# Side-chain swaps in an antibody Fv against a Basidiomycota dynein light chain

Target sequence: MSSEALNSPPATSALSSESSSNVRSLKPVIKNVDMSEDMQSETIEIAYDALEKFSVEKDMAGHVKRTMDQKFGPTWHAVVGQRYGSYVTHETKHFIYFYLGQMAFLLWRA

Starting Fv, numbered sequentially along each chain: VH: QVQLKESGPGLVAPSQSLSITCTVSGFTRKFYQVNWVRQPPGKGLEWLGMIWYNGNTAYNSALKSRLSISKDNSKSQVFLKMNSLHTDDTARYYCARSYSGIMDYWGQGTTLTVSS VL: DIQMTQSPASLSASVGETVTITCRASGNIDDYLAWYQQKQGKSPQLLVYYADKLADGVPSRFSGSGSGTQYSLKINSLQPEDFGSYYCQHSYDLPWTFGGGTKLEIK

A model of the two together, with the target as the first chain:
Amino acid sequence: MSSEALNSPPATSALSSESSSNVRSLKPVIKNVDMSEDMQSETIEIAYDALEKFSVEKDMAGHVKRTMDQKFGPTWHAVVGQRYGSYVTHETKHFIYFYLGQMAFLLWRA
Amino acid sequence: QVQLKESGPGLVAPSQSLSITCTVSGFTRKFYQVNWVRQPPGKGLEWLGMIWYNGNTAYNSALKSRLSISKDNSKSQVFLKMNSLHTDDTARYYCARSYSGIMDYWGQGTTLTVSS
Amino acid sequence: DIQMTQSPASLSASVGETVTITCRASGNIDDYLAWYQQKQGKSPQLLVYYADKLADGVPSRFSGSGSGTQYSLKINSLQPEDFGSYYCQHSYDLPWTFGGGTKLEIK
């Protein structure tokens, strides 16, 4: 028995090879960032989960925002989509803008 | 091996204040929360509040005016303080680590009795 | 605040039976739900997270299901070690809350 129930990623059926599992092969492209490297890694993982679970950008943004609040504390904001301009004020070390494929993720805490 | 251990006064008079310490060890991850949960004798679990890695807190809405959670990272300790104790505050008090909202490690708990 | 209504409050069953415990949230919690087991005199232990994912080391006779506001924990072929109390808990919005618990007793 593993001694740590949550030290590994949540168990998912990796055997759904015909599903959207290809999302994990997308390489992140970070366009702008003010965030520690370990927080970036956790954040990008949350974005992968959102792409796997949802097909609508609004639902992806909701999932990402809520999971970031749970993990790092409120209040995070998320915009998910393919093309937009933005201008935001953010807490120092709590901002990232990156792509997974064609999907842009803009996340900040304020 | 993640461990949490609670220590507290055991017995306290009504109207006084409670202070319980949770000593944590074996944590290798940075972005965790420590939660306080209590259980009155023969009753269910009640979430009291939590503290994030960065010191931010959240509290049970009904108890928030009486609660304070703080930490000392240098000592690996998290503190629960509760003011204006009442006999209904008699319970076993647990601290529990959570990671993304999931409480995966629990202390053994410590019993508080509020009695005149 | 999202409230968790858990039923039944108590349940008697024999070894080998299958039981289902339910948990209803007062608002959508999007599978941000965990189940905990508490044996008499012990601390709670995580059984299920994200509604249907088993924690490491949990026997496959346990399964979680549900979505939205309605969730269930099913225990197939009860074993003597399964008797105790069970709690659901959501982590969707603050504050986090537990269900009222289900005490599973041997018949």

All structures and effects on binding were computed, not measured.

## Heavy-chain Arg29 to His

Versus the template, here the starting Fv, Arg29 to His was predicted to bind far worse. Arg29 in CDR-H1 had only grazed target Glu42, and the mutant could not be placed reliably. A long cation may suit that acidic neighbor, but so slight a contact hardly explained the loss.

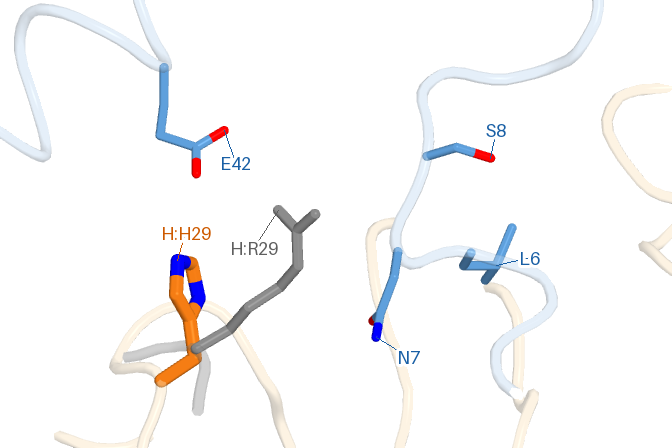
Heavy-chain Arg29 to His on the template pose near target Glu42, with the old side chain gray, the new orange and target residues blue. In every panel, a dashed line is a polar contact in that particular model; the text goes by what most predictions agree on, which may be fewer bonds.

## Heavy-chain Phe31 to Tyr; light-chain Tyr32 to Glu and Lys53 to Arg

This mutant lost much of its predicted affinity. Heavy-chain Phe31 had rested against target Asp38, Met39, Glu42, Lys71 and Phe72. Light-chain Tyr32 had hydrogen-bonded to target His63 and Thr67 and packed against Arg66 and Gln70, whereas light-chain Lys53 was peripheral. No dependable pose emerged, and no single swap could be blamed.

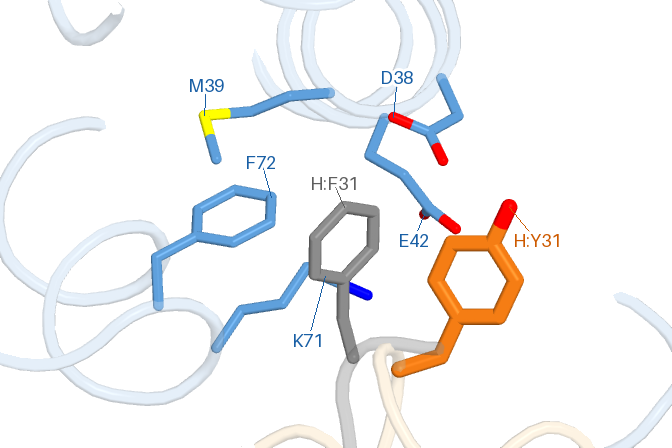
Heavy-chain Phe31 to Tyr on the template pose, with target Met39 and Phe72.

## Heavy-chain Tyr105 to Phe; light-chain Ser91 to Lys

These swaps left modelled binding about level. Neither residue at heavy-chain 105 made lasting target contact. Light-chain 91 kept its hydrogen bond to target Gln70, probably because that bond used the binder's backbone.

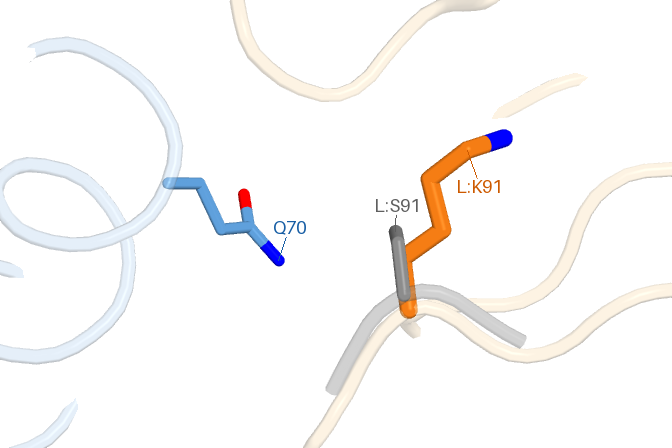
Light-chain Ser91 to Lys, with target Gln70.

## Heavy-chain Asn56 to Gln

If this swap were made, binding would probably improve. Asn56 in CDR-H2 had made no stable contact, but Gln56 packed against target Gly73 and hydrogen-bonded to Arg109 and the Pro74 backbone. The extra methylene plausibly brought the amide within reach. Heavy-chain Trp52 also gained a bond to the target Asp69 backbone, while Ser100 lost one to target Lys71. This mutant became the template.

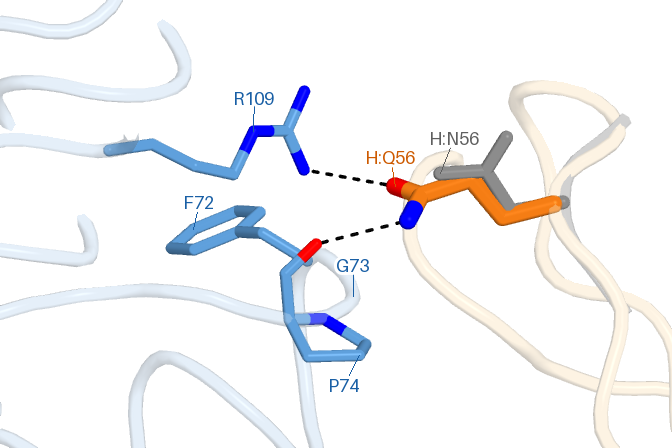
Heavy-chain Asn56 to Gln, with target Gly73, Pro74 and Arg109.

## Heavy-chain Phe31 to Tyr

The predicted change in binding was negligible. Both rings packed against target Asp38, Met39, Glu42 and Phe72, so the hydroxyl seemed tolerated. This pointed to the light-chain swaps in the earlier Tyr31 mutant, although the templates differed.

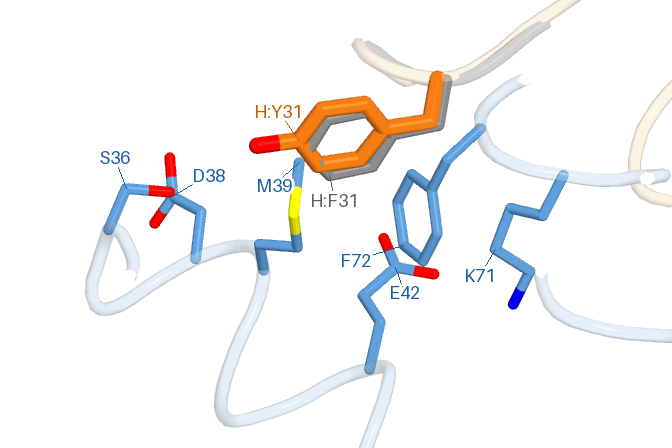
Heavy-chain Phe31 to Tyr, with target Asp38, Met39, Glu42 and Phe72.

## Heavy-chain Tyr53 to Met and Ser100 to Gln; light-chain Tyr92 to Gln

This mutant's modelled interaction was weaker than the template's. Heavy-chain Met53 lost the packing against target Phe72, and light-chain Gln92 gave up both packing and hydrogen bonds with target Arg66. Removing two rings probably outweighed the new contact between heavy-chain Gln100 and target Lys71.

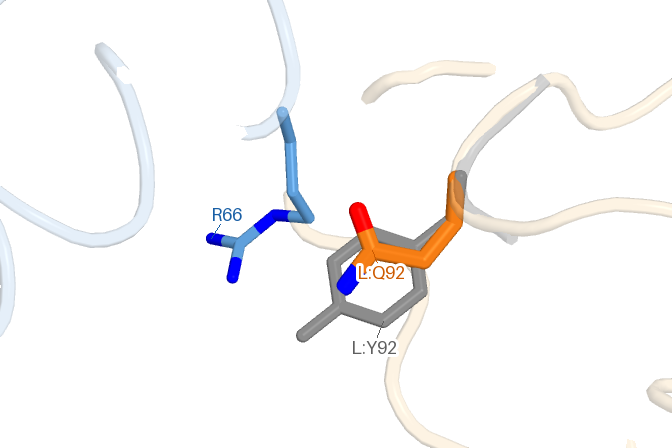
Light-chain Tyr92 to Gln beside target Arg66, with the old binder laid onto the new pose.

## Heavy-chain Tyr99 to Phe and Ser100 to Thr

Against the template, this CDR-H3 pair was predicted to bind better. Phe99 gave up the tyrosine's hydrogen bonds to target Glu42 and Lys71. Thr100 packed against target Lys71, which serine had only brushed, perhaps by setting its methyl against the lysine's aliphatic stem. Both swaps were carried forward.

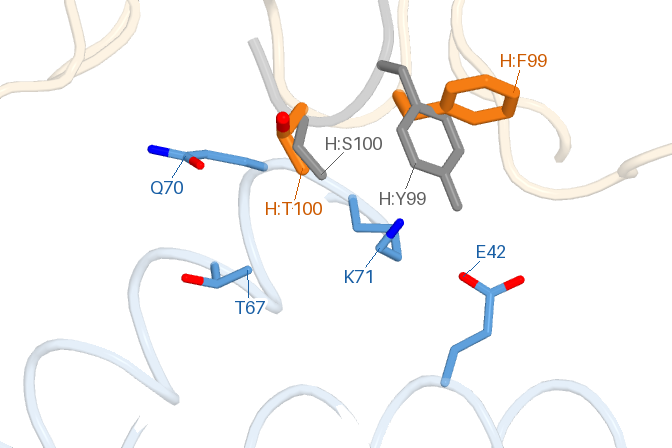
Heavy-chain Tyr99 to Phe and Ser100 to Thr, with target Glu42 and Lys71.

## Heavy-chain Trp52 to Ile and Asn54 to Asp; light-chain Tyr92 to His

This mutant lost predicted affinity. Heavy-chain Trp52 had covered target Phe72, Gly73 and Pro74 and hydrogen-bonded to the Gln70 backbone, whereas isoleucine scarcely reached the surface. Heavy-chain Asp54 formed a salt bridge with target Arg109 but lay near target Glu91, and heavy-chain Gln56 lost its hydrogen bonds. Light-chain His92 only skimmed target Arg66. The new contacts apparently could not offset these losses.

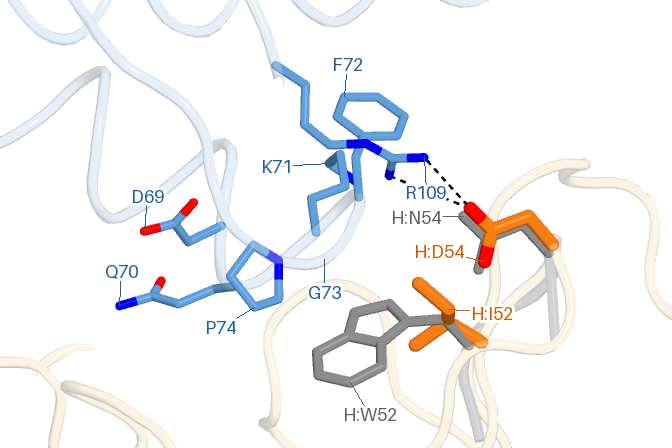
Heavy-chain Trp52 to Ile and Asn54 to Asp, with target Phe72, Gly73, Pro74 and Arg109.

## Heavy-chain Phe31 to Ala; light-chain Tyr32 to Phe

These swaps pushed computed binding sharply downward, leaving no credible pose. Alanine removed the ring lying against target Met39 and Phe72. That seemed the likelier cause, since light-chain 32, which had packed against target Arg66 and Gln70, lost only a hydroxyl.

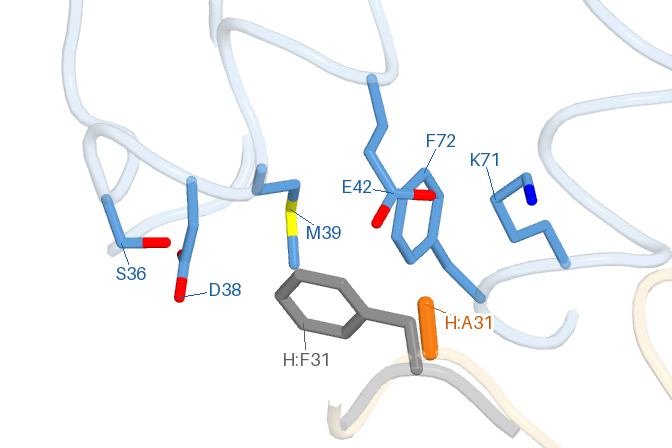
Heavy-chain Phe31 to Ala on the template pose, with target Met39 and Phe72.

## Heavy-chain Phe31 to Trp and Tyr53 to Asn

With these swaps, binding would probably be severely compromised. Both original rings had packed against target Phe72, and the mutant's placement was uncertain. Tryptophan may have been too bulky, or asparagine too small and polar.

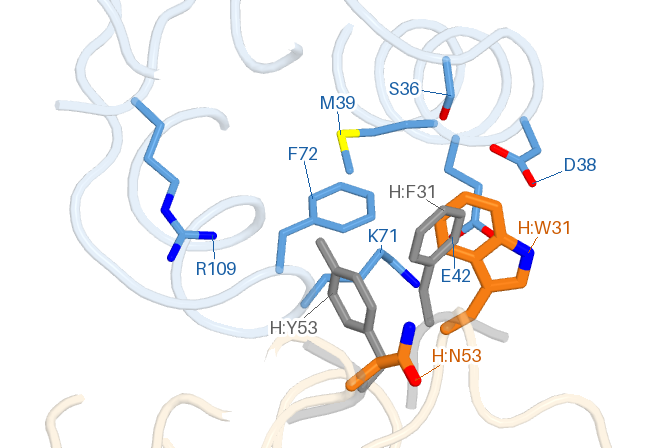
Heavy-chain Phe31 to Trp and Tyr53 to Asn on the template pose, with target Met39 and Phe72.

## Heavy-chain Tyr53 to Val and Thr100 to Leu

The predicted change was a large decrease in binding, with no reliable pose. Valine may have fallen short of target Phe72, or leucine may have crowded the space where threonine met target Lys71.

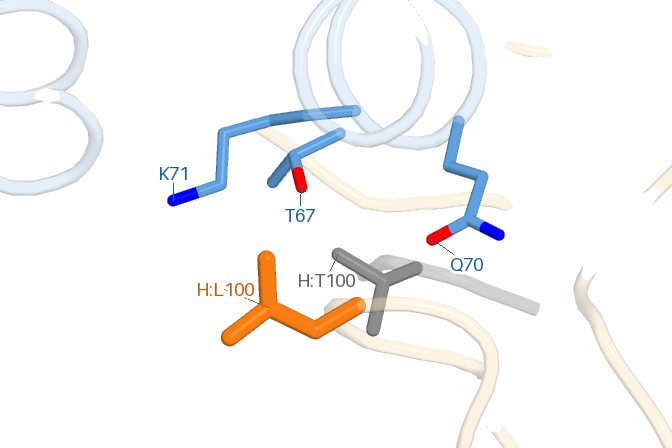
Heavy-chain Thr100 to Leu, with target Thr67, Gln70 and Lys71.

## Light-chain Asp30 to Glu, Tyr32 to Phe and Lys53 to Arg

This mutant's modelled interaction gained strength over the template. Position 30 still made no lasting contact, Phe32 preserved the packing against target Arg66 and Gln70, and Arg53 approached the like-charged target Lys53. None of this explained the gain, which may have come from light-chain Tyr50 newly packing against and hydrogen-bonding to target His63. All three swaps entered the template.

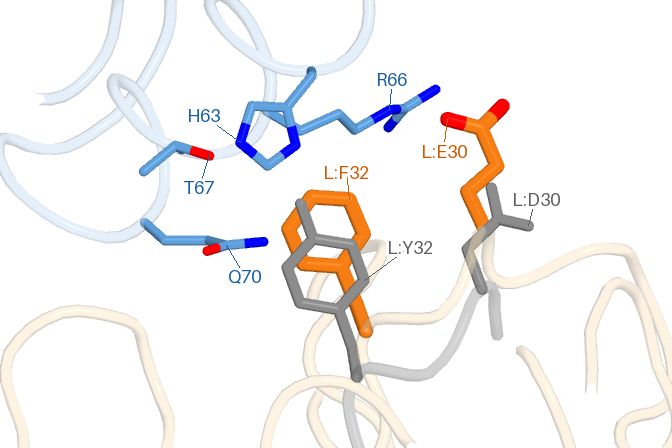
Light-chain Tyr32 to Phe and Asp30 to Glu, with target His63, Arg66 and Gln70.

## Heavy-chain Phe31 to His and Phe99 to Val; light-chain Tyr50 to Val

Compared with the template, this mutant was predicted to bind far worse. Heavy-chain His31 kept the packing and added a hydrogen bond to target Glu42, while position 99 remained marginal. Light-chain Val50 lost the tyrosine's hold on target Lys53 and His63, the most visible loss, though not one tested alone.

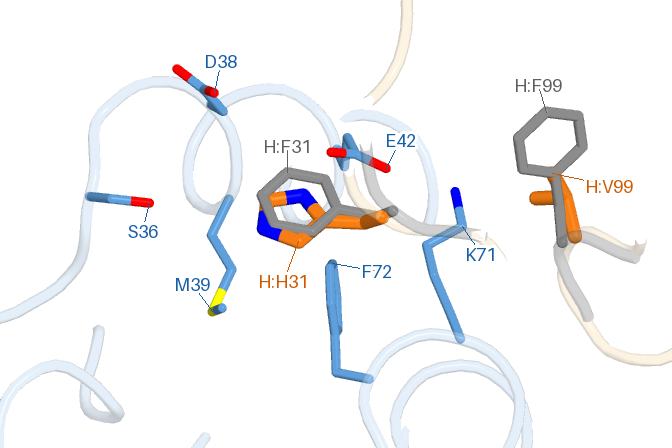
Heavy-chain Phe31 to His and Phe99 to Val, with target Glu42, Lys71 and Phe72.

## Heavy-chain Gly101 to Leu; light-chain Asp93 to Ser

This mutant's computed affinity fell steeply. Heavy-chain Leu101 packed against target Thr67 and Gln70, where glycine had made no steady contact, but light-chain Ser93 lost the salt bridge to target Arg66. Heavy-chain Gln33 and Gln56 also lost hydrogen bonds, to the target Gln70 backbone and Arg109 respectively.

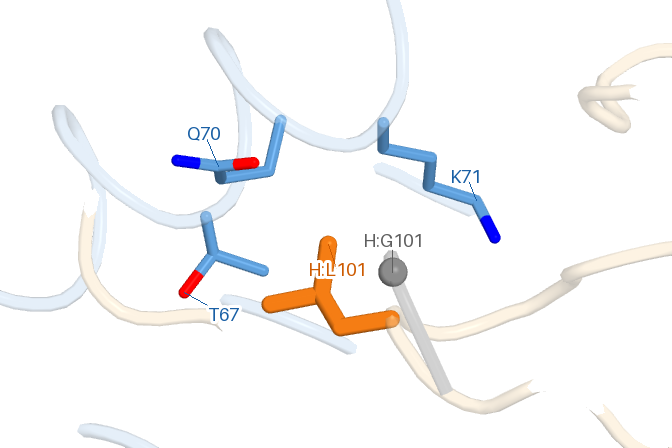
Heavy-chain Gly101 to Leu beside target Thr67 and Gln70, with the old binder laid onto the new pose.

## Heavy-chain Phe31 to Val and Asn54 to Ile; light-chain Tyr50 to Phe

These swaps drove predicted binding far down and left the pose unresolved. They removed the ring against target Met39 and Phe72, put a hydrophobic group near target Arg109, and deleted the hydroxyl suited to bonding target His63. Any could have contributed.

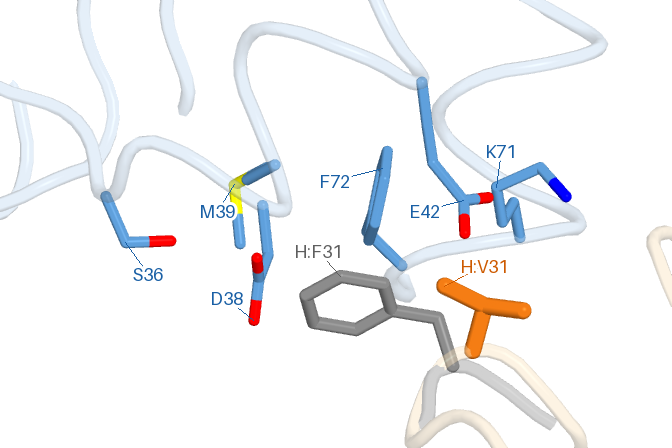
Heavy-chain Phe31 to Val on the template pose, with target Met39 and Phe72.

## Heavy-chain Gly101 to Leu

Made alone, this swap would probably impair binding greatly. Leu101 packed against target Gln70, but heavy-chain Gln33 again lost its bond to that residue's backbone, and Thr100 lost its packing against target Lys71. The added bulk seemingly displaced its neighbors. Leucine could thus account for the earlier loss, leaving the value of light-chain Asp93 unsettled.

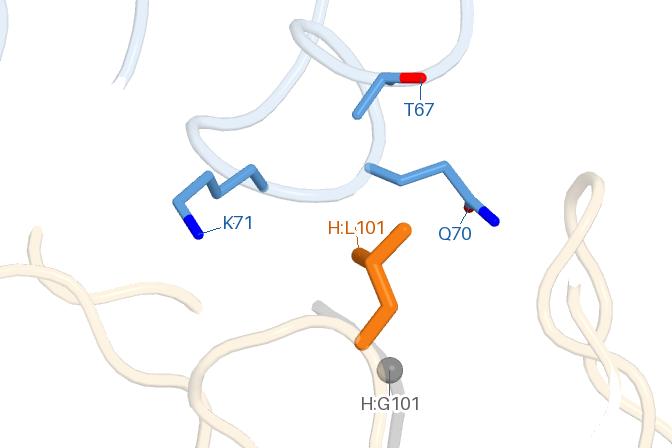
Heavy-chain Gly101 to Leu beside target Gln70, with the old binder laid onto the new pose.

## Heavy-chain Phe99 to Tyr

Predicted binding was essentially unchanged, and the swap was not kept. Either ring only brushed target Gln70 and Lys71. This suggested that Thr100 had supplied the earlier CDR-H3 gain, although the template had since changed.

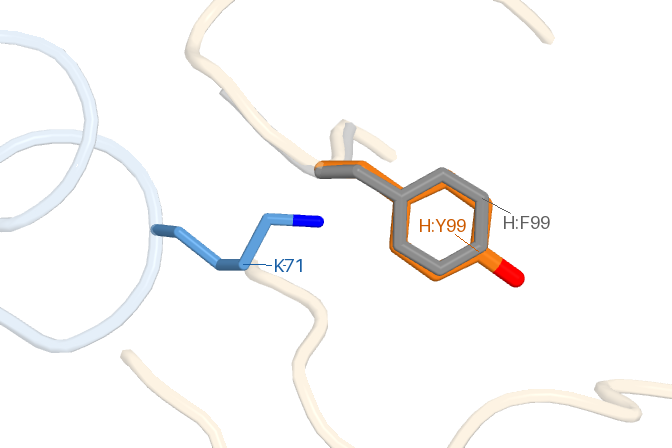
Heavy-chain Phe99 to Tyr, with target Lys71.

## Final design and target preferences

The best design carried heavy-chain Gln56, Phe99 and Thr100 and light-chain Glu30, Phe32 and Arg53. It was confidently placed and predicted to bind far better than the starting Fv.

Final sequence: VH: QVQLKESGPGLVAPSQSLSITCTVSGFTRKFYQVNWVRQPPGKGLEWLGMIWYNGQTAYNSALKSRLSISKDNSKSQVFLKMNSLHTDDTARYYCARSFTGIMDYWGQGTTLTVSS VL: DIQMTQSPASLSASVGETVTITCRASGNIEDFLAWYQQKQGKSPQLLVYYADRLADGVPSRFSGSGSGTQYSLKINSLQPEDFGSYYCQHSYDLPWTFGGGTKLEIK

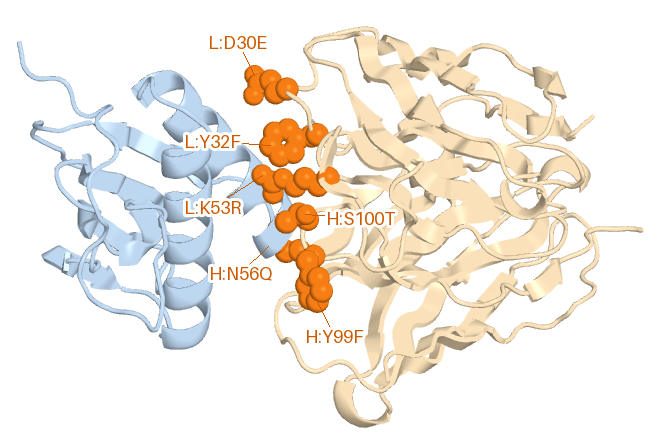
The final complex, with the target pale blue, the binder pale orange and changed side chains as orange spheres.

In the heavy chain, the predictions favored aromatic cover around target Phe72: Phe or Tyr at 31, Trp52 and Tyr53. They also favored Gln56 reaching target Arg109, Thr100 against target Lys71, and Arg29, which finally formed a salt bridge with target Glu42.

In the light chain, they favored rings at 32 and 92 against target Arg66 and Tyr50 against target His63. Asp93 added a salt bridge to target Arg66.

The clearest swaps to avoid were heavy-chain His29 and Leu101, the latter despite its added packing. Replacing interface rings with smaller or aliphatic side chains also consistently accompanied weaker predicted binding, though always alongside other swaps.